# Designing a minibinder against recombinase RecT

The target is recombinase RecT from the Terrabacteria group.

Target sequence: MRTDIEHYEHAAQPQVASLGEQMEYARALSASTILPPAFQRQPANVLIAMEEARTLDESPWTIMQEMAIISGKPSFSAKFMRTRVRKAGHLLRESFENGVARCVIIRADDPDFEHVAEWDRKKAEQHGYWGKGHWSKNPELMLRNRALSECVREACYEVMGGVGYTPDEVADFTEPVRPAGVAVSERRHDDRPDWSGILAAMKATGATQQQVLDIASSTLGKEVSTLGGLTQDELDTTASAILAASQDEPSQPVDAEVVDEATGEVQQ

Starting binder sequence: MSYLDDPQSREFRRIIKLFLGKKWTPEVAAAFDAYMESGGDPAKEEEAKRIFRENGVAEFVIHDIKFEARRLRAQ

Co-folded model of the target and the binder:
């Protein structure tokens, strides 16, 4: 009928959430007893899930159900990887024959090329995994998970938002970590920020949200009202500064580092 | 039967109300309920989103409301 008068208006300026606003929300969520245990009273973990949910266009609740955080590194279940690949419209085929786990992905936008990953006992032995831990208890599952996650990383890593590893993989290559700021980032295959350094520094020092923003602002020489706009280099620099400030700057004004009883937050 | 019969949706509403504080006006509360009750009707969803944005509800909150409504419908 007569809607021809309505022209597109530019939307009212969308409100960009500050880190402070996101942390308040993370604290509110983390107080809920219906969350998975890894996120209860862990607002830093909830914040990781919120950022991944934005990247993946998913609910934080879904992300918290599917994400494991092992030594500060997020990972996703094989089930979730399959869901994401199919949601993107790619073809996914998995098989296990004669001791070989095989995964094939054919991208919807490149239908003439098969991305193939295979895992068998020999490959697991070459990596030193065979016969250890979960590999001894359920080797077929381990082979299938490796074929799947490797194929996803090769064919369509973007569907996982830079977190293309299963919990088993993260557990297998997790090692003692150097202090924040020395992590090697060249092995990453996408540009999305890795918040683990900031979150680890906050946990280690008890830094509050406002202290983190103040340190970032002074360290980077600019007004920082949210960490979401910072580059990985800026995040790494801020993480190092947080650790250094807790050790070397005794004259700082003391903000109350109040534990919010509603969230159960430790030492914000 | 109300969407509030679902325990997760009920807890989610409680958390959103607590988080929004003064922004949780009668108009925002009504828009929240209308969104959750919309059954995925795009016109109802867009009207609720307009009200959220006019009242300063951040996009990450609107994102979560969208996905909680989707979760509830998928049950």
């Amino acid at each position: 009928m007569r809607t021809d008068i309505e022209h597109y208006e530019h939307a009212a300026q969308p409100q960009v959430a500050s880190l402070g606003e996101q942390m308040e929300y993370a604290r509110a969520l983390s107080a809920s007893t219906i969350l998975p245990p890894a996120f209860q009273r862990q607002p830093a973990n909830v914040l990781i899930a919120m950022e991944e949910a934005r990247t993946l266009d998913e609910s934080p609740w879904t992300i918290m159900q599917e994400m494991a955080i092992i030594s500060g590194k997020p990972s996703f279940s094989a089930k979730f990887m399959r869901t994401r690949v199919r949601k993107a419209g790619h073809l996914l085929r998995e098989s296990f024959e004669n001791g070989v786990a095989r995964c094939v992905i054919i991208r919807a936008d490149d239908p003439d090329f098969e991305h193939v990953a295979e895992w068998d006992r020999k490959k697991a032995e070459q990596h030193g995994y065979w016969g250890k831990g979960h590999w001894s208890k359920n080797p077929e599952l381990m082979l299938r998970n490796r074929a799947l996650s490797e194929c996803v990383r090769e064919a369509c890593y973007e569907v996982m938002g830079g977190v293309g590893y299963t919990p088993d993989e993260v557990a297998d290559f997790t090692e003692p970590v150097r202090p924040a700021g020395v992590a090697v980032s060249e092995r990453r295959h996408d540009d999305r920020p890795d918040w683990s350094g900031i979150l680890a520094a906050m946990k280690a020092t008890g830094a509050t949200q406002q202290q983190v923003l103040d340190i970032a602002s002074s360290t980077l020489g600019k007004e920082v009202s949210t960490l979401g706009g910072l580059t990985q280099d800026e995040l790494d620099t801020t993480a190092s500064a947080i650790l250094a400030a807790s050790q070397d700057e005794p004259s700082q004004p003391v903000d109350a580092e109040v534990v919010d009883e509603a969230t159960g937050e430790v030492q914000q | 039967m109300s969407y509030l019969d679902d325990p997760q949706s009920r807890e989610f509403r409680r958390i959103i109300k607590l988080f929004l504080g003064k922004k949780w006006t009668p108009e925002v509360a009504a828009a929240f309920d209308a969104y959750m009750e919309s059954g995925g009707d795009p016109a109802k969803e867009e009207e609720a989103k307009r009200i959220f944005r006019e009242n300063g509800v951040a996009e990450f909150v609107i994102h979560d409301i969208k996905f909680e409504a989707r979760r509830l419908r998928a049950q």

All structures and binding changes described here come from computation, and none has been measured.

## Binder helix 4 and target Tyr25

Q: In the starting design, the first reference, binder Asp64 hydrogen-bonds to target Tyr25 and rests against Tyr25 and Pro60. What does the replacement p.Asp64Phe do?

A: It is predicted to be severely damaging. No reliable bound arrangement emerges, so the ring's contacts are unknown. Giving up the hydrogen bond may be costly in this sequence context.

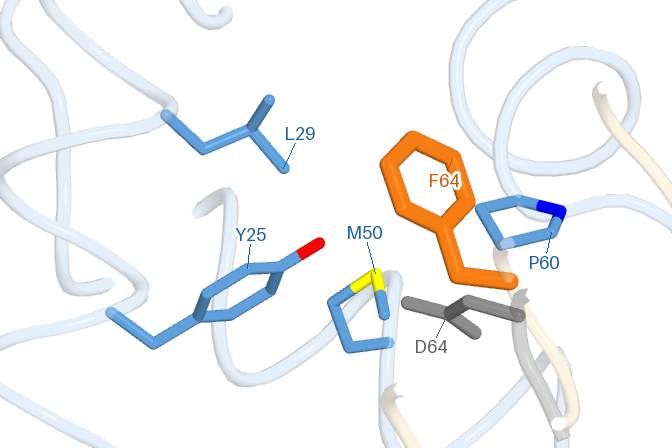
Binder p.Asp64Phe, with the old side chain in gray, the new one in orange, and target Tyr25, Leu29, Met50 and Pro60 in blue. In every panel, a dashed line is a polar contact in that particular model; the description keeps to bonds found in a majority of the models.

Q: Binder Phe60 lies against target Ala17, Glu21, Gln22, Tyr25 and Met50. How does p.Phe60Val fare?

A: Predicted affinity is lower, and the binder's placement becomes uncertain. This reference may depend on the broad surface that the ring covers.

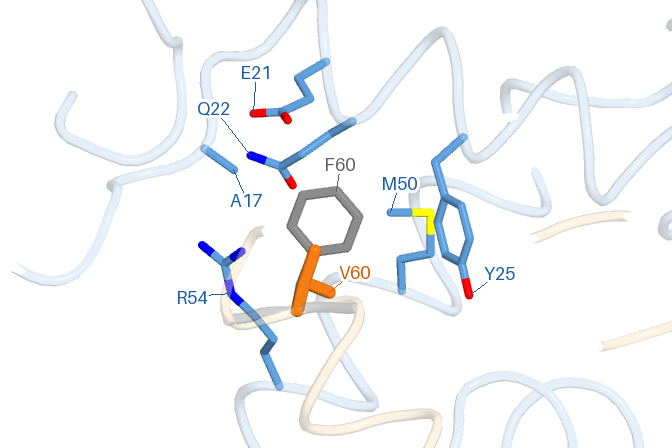
The p.Phe60Val variant laid onto the earlier design's pose, near target Ala17, Gln22, Tyr25 and Met50.

Q: What if the same binder Phe60 gains a hydroxyl through p.Phe60Tyr?

A: The variant is expected to be a much weaker binder. It has no dependable pose. Perhaps the hydroxyl crowds the site or is buried without a polar partner.

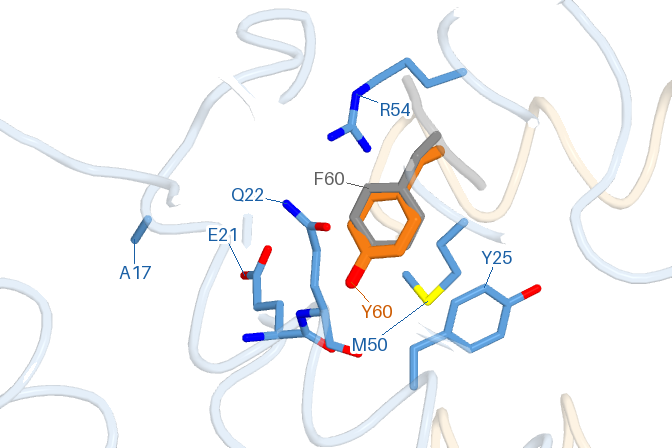
Binder p.Phe60Tyr beside target Ala17, Glu21, Gln22, Tyr25 and Met50.

Q: Binder Leu18 has no lasting target contact, Ala58 in a loop grazes target Glu21, and Asp64 bonds to target Tyr25. What follows from combining p.Leu18Gln, p.Ala58Phe and p.Asp64Phe?

A: Predicted affinity is far lower. Without a trustworthy complex, the loss cannot be divided among the replacements, though p.Asp64Phe is damaging even alone.

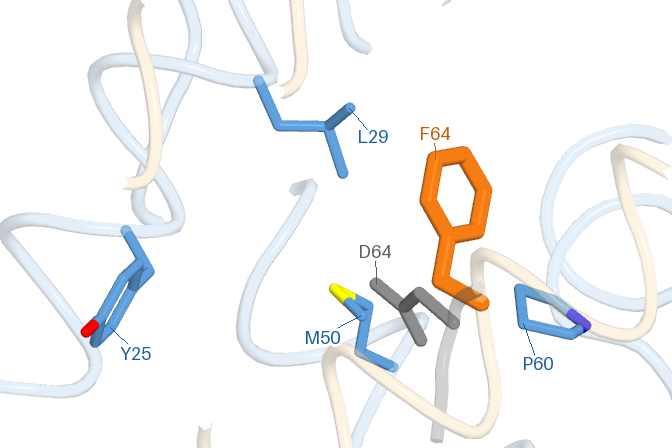
Binder p.Asp64Phe with target Tyr25, Leu29, Met50 and Pro60.

## Binder helix 1 alongside helix 4

Q: Binder Phe19, on helix 1, leans on target Glu24 and Tyr25. What is the effect of p.Phe19Leu?

A: The replacement is predicted to be damaging, so the starting design remains the reference. The docking is unresolved, but leucine plausibly lacks the flat aromatic face that suits this stretch of target helix.

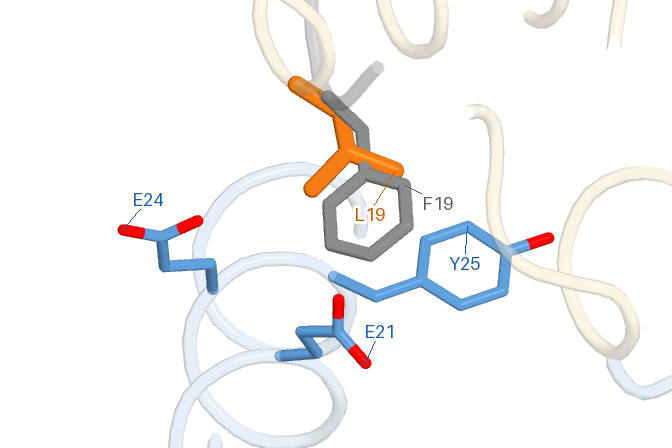
Binder p.Phe19Leu near target Glu21, Glu24 and Tyr25.

Q: Binder Gln8 touches target Ile34 and Trp61, Leu18 has no regular partner, and Asp64 meets target Tyr25 and Pro60. How do p.Gln8Arg, p.Leu18Gln and p.Asp64Phe fare together?

A: The combination is predicted to be advantageous and becomes the reference. Arg8 lies against target Ile34 and hydrogen-bonds to its backbone, while Gln18 still has no steady partner. Phe64 settles among target Tyr25, Leu29, Met50, Pro60, Trp61 and Met64, a hydrophobic patch that should suit a nonpolar ring.

Elsewhere, binder Glu59 gains a backbone-to-backbone hydrogen bond with target Gln15, binder Glu68 bonds to target Trp61, and binder Phe67 reaches target Pro60. Binder Glu11 lets go of target Ser32, and binder Phe60 of target Glu21.

The value of Phe64 thus appears to depend on its company. Compared with the earlier triple replacement, this variant has Arg8 and retains Ala58, and either difference could matter.

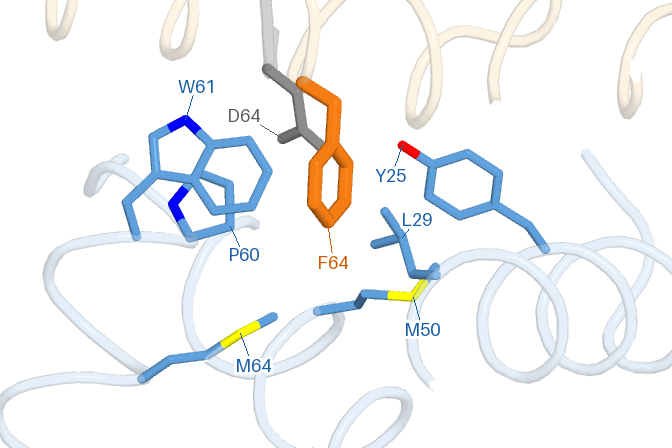
Binder p.Asp64Phe among target Tyr25, Leu29, Met50, Pro60, Trp61 and Met64.

## Around the junction of binder helices 3 and 4

Q: With Phe64 in place, binder Phe60 contacts target Ala17, Gln22, Tyr25 and Met50. What does p.Phe60Val do in this setting?

A: This variant is expected to be a far weaker binder than the reference. It cannot be placed reliably, which suggests that the newly filled hydrophobic patch is not enough to make the Phe60 ring dispensable.

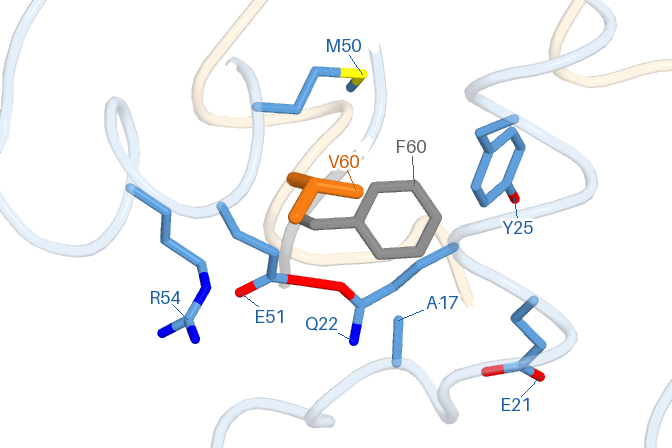
Binder p.Phe60Val beside target Ala17, Gln22, Tyr25, Met50 and Arg54.

Q: Binder Glu59 rests on target Pro14 and shares a backbone hydrogen bond with target Gln15. What comes of p.Glu59Met?

A: Predicted affinity is lower. Met59 keeps the Pro14 contact without the backbone bond, and binder Arg71 leaves target Trp61. Binder Glu11 and Ile15 gain contact with target Ser32, as does binder Phe60 with target Glu21. Glutamate may simply suit this spot better, since negative charge often stabilizes the start of a helix.

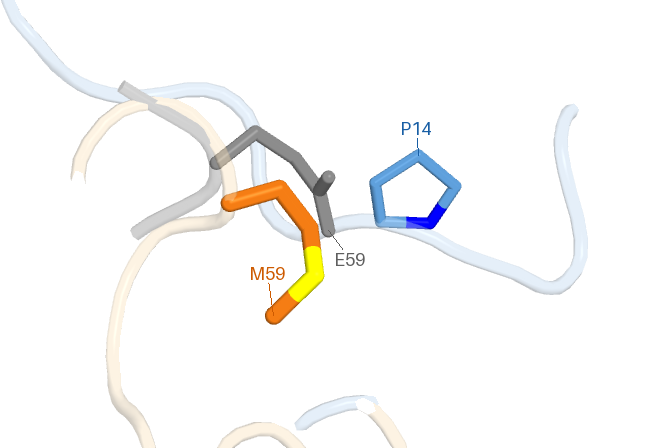
Binder p.Glu59Met next to target Pro14, with the old binder laid onto the new pose.

Q: Binder Phe52, on helix 3, makes no consistent contact with the target. How does p.Phe52Leu fare?

A: Predicted affinity is higher, and Leu52 is carried forward. It makes no steady target contact either. Binder Ile15 gains target Ser32, while the bond between binder Glu59 and target Gln15 disappears and so seems inessential. These contacts do not explain the gain, which might arise from packing within the binder.

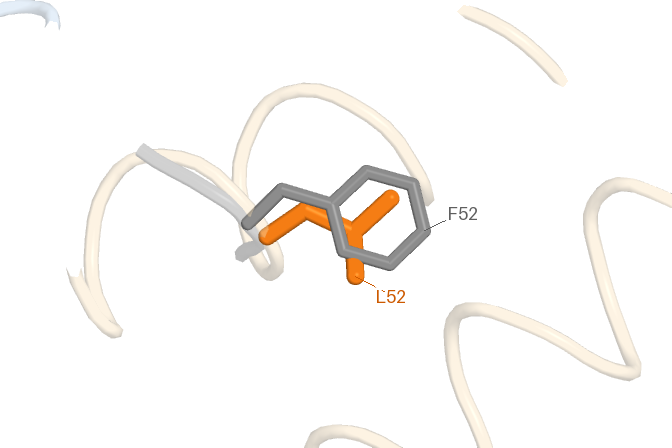
Binder p.Phe52Leu, with no target residue close enough to be drawn.

## The side chains around target Tyr25 and Pro60

Q: Binder Ile16 sits against target Tyr25. What happens with p.Ile16His?

A: The variant is expected to be a stronger binder and takes over as the reference. His16 both touches Tyr25 and hydrogen-bonds to it. Binder Lys23 forms a salt bridge with target Glu21 and binder Val61 reaches target Tyr25, though binder Ile15 loses target Leu29. Histidine probably helps by giving the tyrosine a polar partner, a role that Asp64 plays in the starting design.

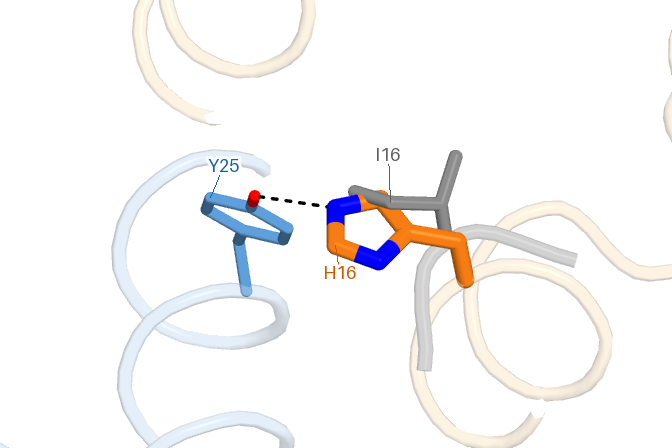
Binder p.Ile16His beside target Tyr25.

Q: Binder His16 bonds to target Tyr25, Phe60 covers target Ala17, Glu21, Gln22, Tyr25 and Met50, and Phe67 lies along target Glu58, Ser59 and Pro60. What results from p.His16Phe, p.Phe60Ile and p.Phe67Ile?

A: Together they are predicted to be highly damaging. No convincing pose is found. Phenylalanine cannot make the His16 hydrogen bond, which is a possible cause, but the variant does not isolate it.

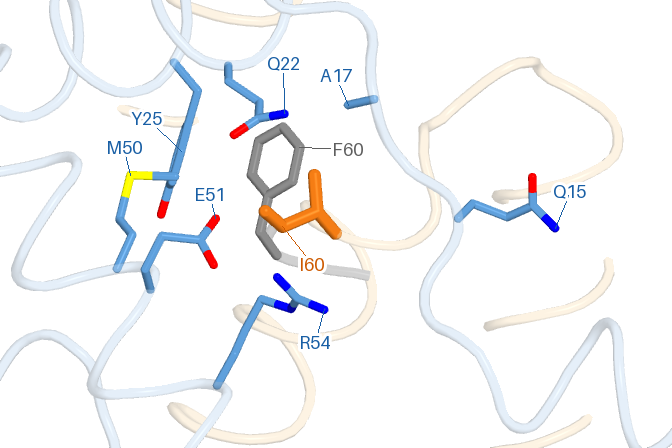
Binder p.Phe60Ile near target Ala17, Gln22, Tyr25 and Met50.

Q: Binder Phe60 covers that same surface, His63 brushes target Ala53, Glu58 and Pro60, and Phe64 fills the hydrophobic patch. How do p.Phe60Ile, p.His63Glu and p.Phe64Ile fare?

A: They are predicted to be tolerated, with about the same affinity, and the reference stays. Ile60 touches only target Gln22 and Met50, Glu63 has no stable partner, and Ile64 retains target Tyr25, Met50, Pro60 and Trp61. The salt bridge from binder Lys23 is lost.

Meanwhile, binder Phe19 reaches target Ala28, binder Ala58 meets target Ala17, and the backbone bond to target Gln15 returns. Smaller side chains may let neighbouring parts approach the target, offsetting the lost packing.

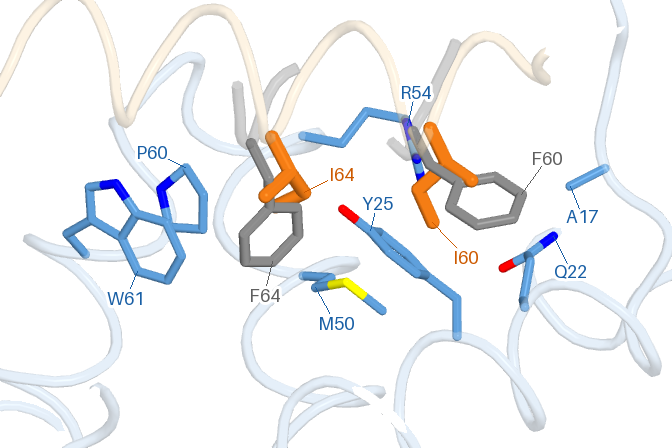
Binder p.Phe64Ile and p.Phe60Ile with target Gln22, Tyr25, Met50, Pro60 and Trp61.

Q: Binder Phe19 contacts target Glu24 and Tyr25, Phe60 spans the surface around target Tyr25 and Met50, and Phe67 meets target Glu58, Ser59 and Pro60. What do p.Phe19Tyr, p.Phe60Asn and p.Phe67Pro do?

A: A weaker binder is expected. Tyr19 adds contact with target Ala28 and a hydrogen bond to the backbone of target Glu21, but Asn60 only skims its site. Pro67 keeps target Ser59 and Pro60. The backbone bond to target Gln15 forms, and the binder's Lys23 salt bridge breaks. Likely costs are a polar residue facing a partly hydrophobic surface and a proline straining helix 4, though neither is tested alone.

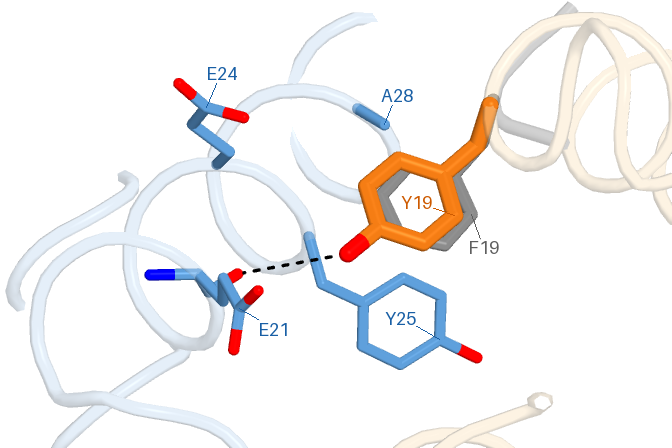
Binder p.Phe19Tyr beside target Glu21, Glu24, Tyr25 and Ala28.

Q: Binder Phe60 and Phe67 still hold those same contacts in the reference. What follows from p.Phe60Val with p.Phe67Ala?

A: The pair is predicted to be advantageous, and both replacements are kept. Val60 rests on target Tyr25 and Met50, and Ala67 on target Ser59, Pro60 and Trp61. Binder Phe19 gains target Ala28, binder Ala58 gains target Ala17, and binder Glu59 regains its backbone bond to target Gln15.

Trimming both rings may let helix 4 seat more closely. However, Val60 alone is predicted to be damaging in earlier references, so its acceptance here could depend on Ala67, on His16 and Leu52, or on a combination.

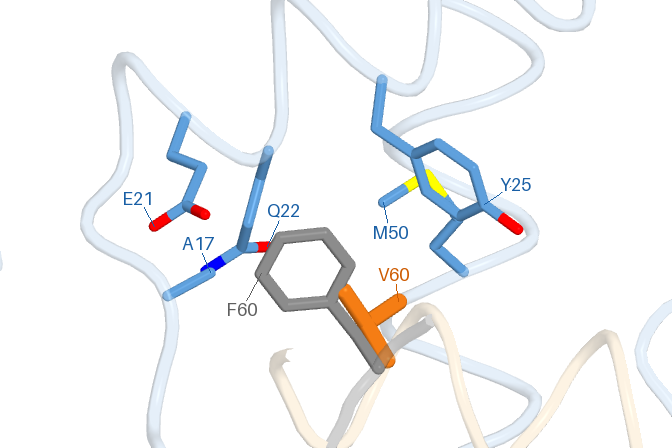
Binder p.Phe60Val with target Ala17, Glu21, Gln22, Tyr25 and Met50.

## The whole interface

This last variant is the best overall, with a confidently modelled interface and far higher predicted affinity than the starting design. It carries p.Gln8Arg, p.Ile16His, p.Leu18Gln, p.Phe52Leu, p.Phe60Val, p.Asp64Phe and p.Phe67Ala.

Final binder sequence: MSYLDDPRSREFRRIHKQFLGKKWTPEVAAAFDAYMESGGDPAKEEEAKRILRENGVAEVVIHFIKAEARRLRAQ

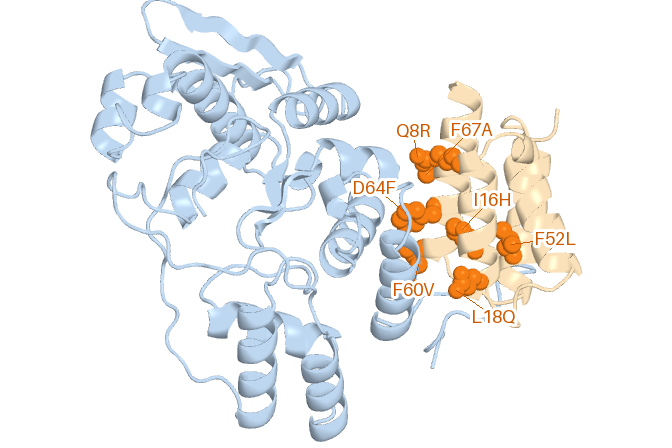
The final complex, with the target in pale blue, the binder in pale orange, and side chains that differ from the start as orange spheres.

The predictions favor a binder whose helices 1 and 4 cover the target's hydrophobic surface around Tyr25, Met50, Pro60 and Trp61 while satisfying nearby polar groups. On helix 1, that means an aromatic residue at position 19, a hydrogen-bonding partner for target Tyr25 at 16, and probably arginine at 8 to reach the backbone of target Ile34. Leucine is preferred at binder position 52, away from direct contact.

On helix 4, they favor glutamate at 59 and, with the accompanying helix 1 replacements, a sizeable hydrophobic residue at 64. Compact nonpolar residues at 60 and 67 flank it, while binder Glu68 bonds to target Trp61.

The predictions argue against leucine at binder position 19, methionine at 59, tyrosine at 60, and introducing Val60 or Phe64 without supporting changes. Phenylalanine at 16, asparagine at 60 and proline at 67 are also suspect, although they appear only in combinations.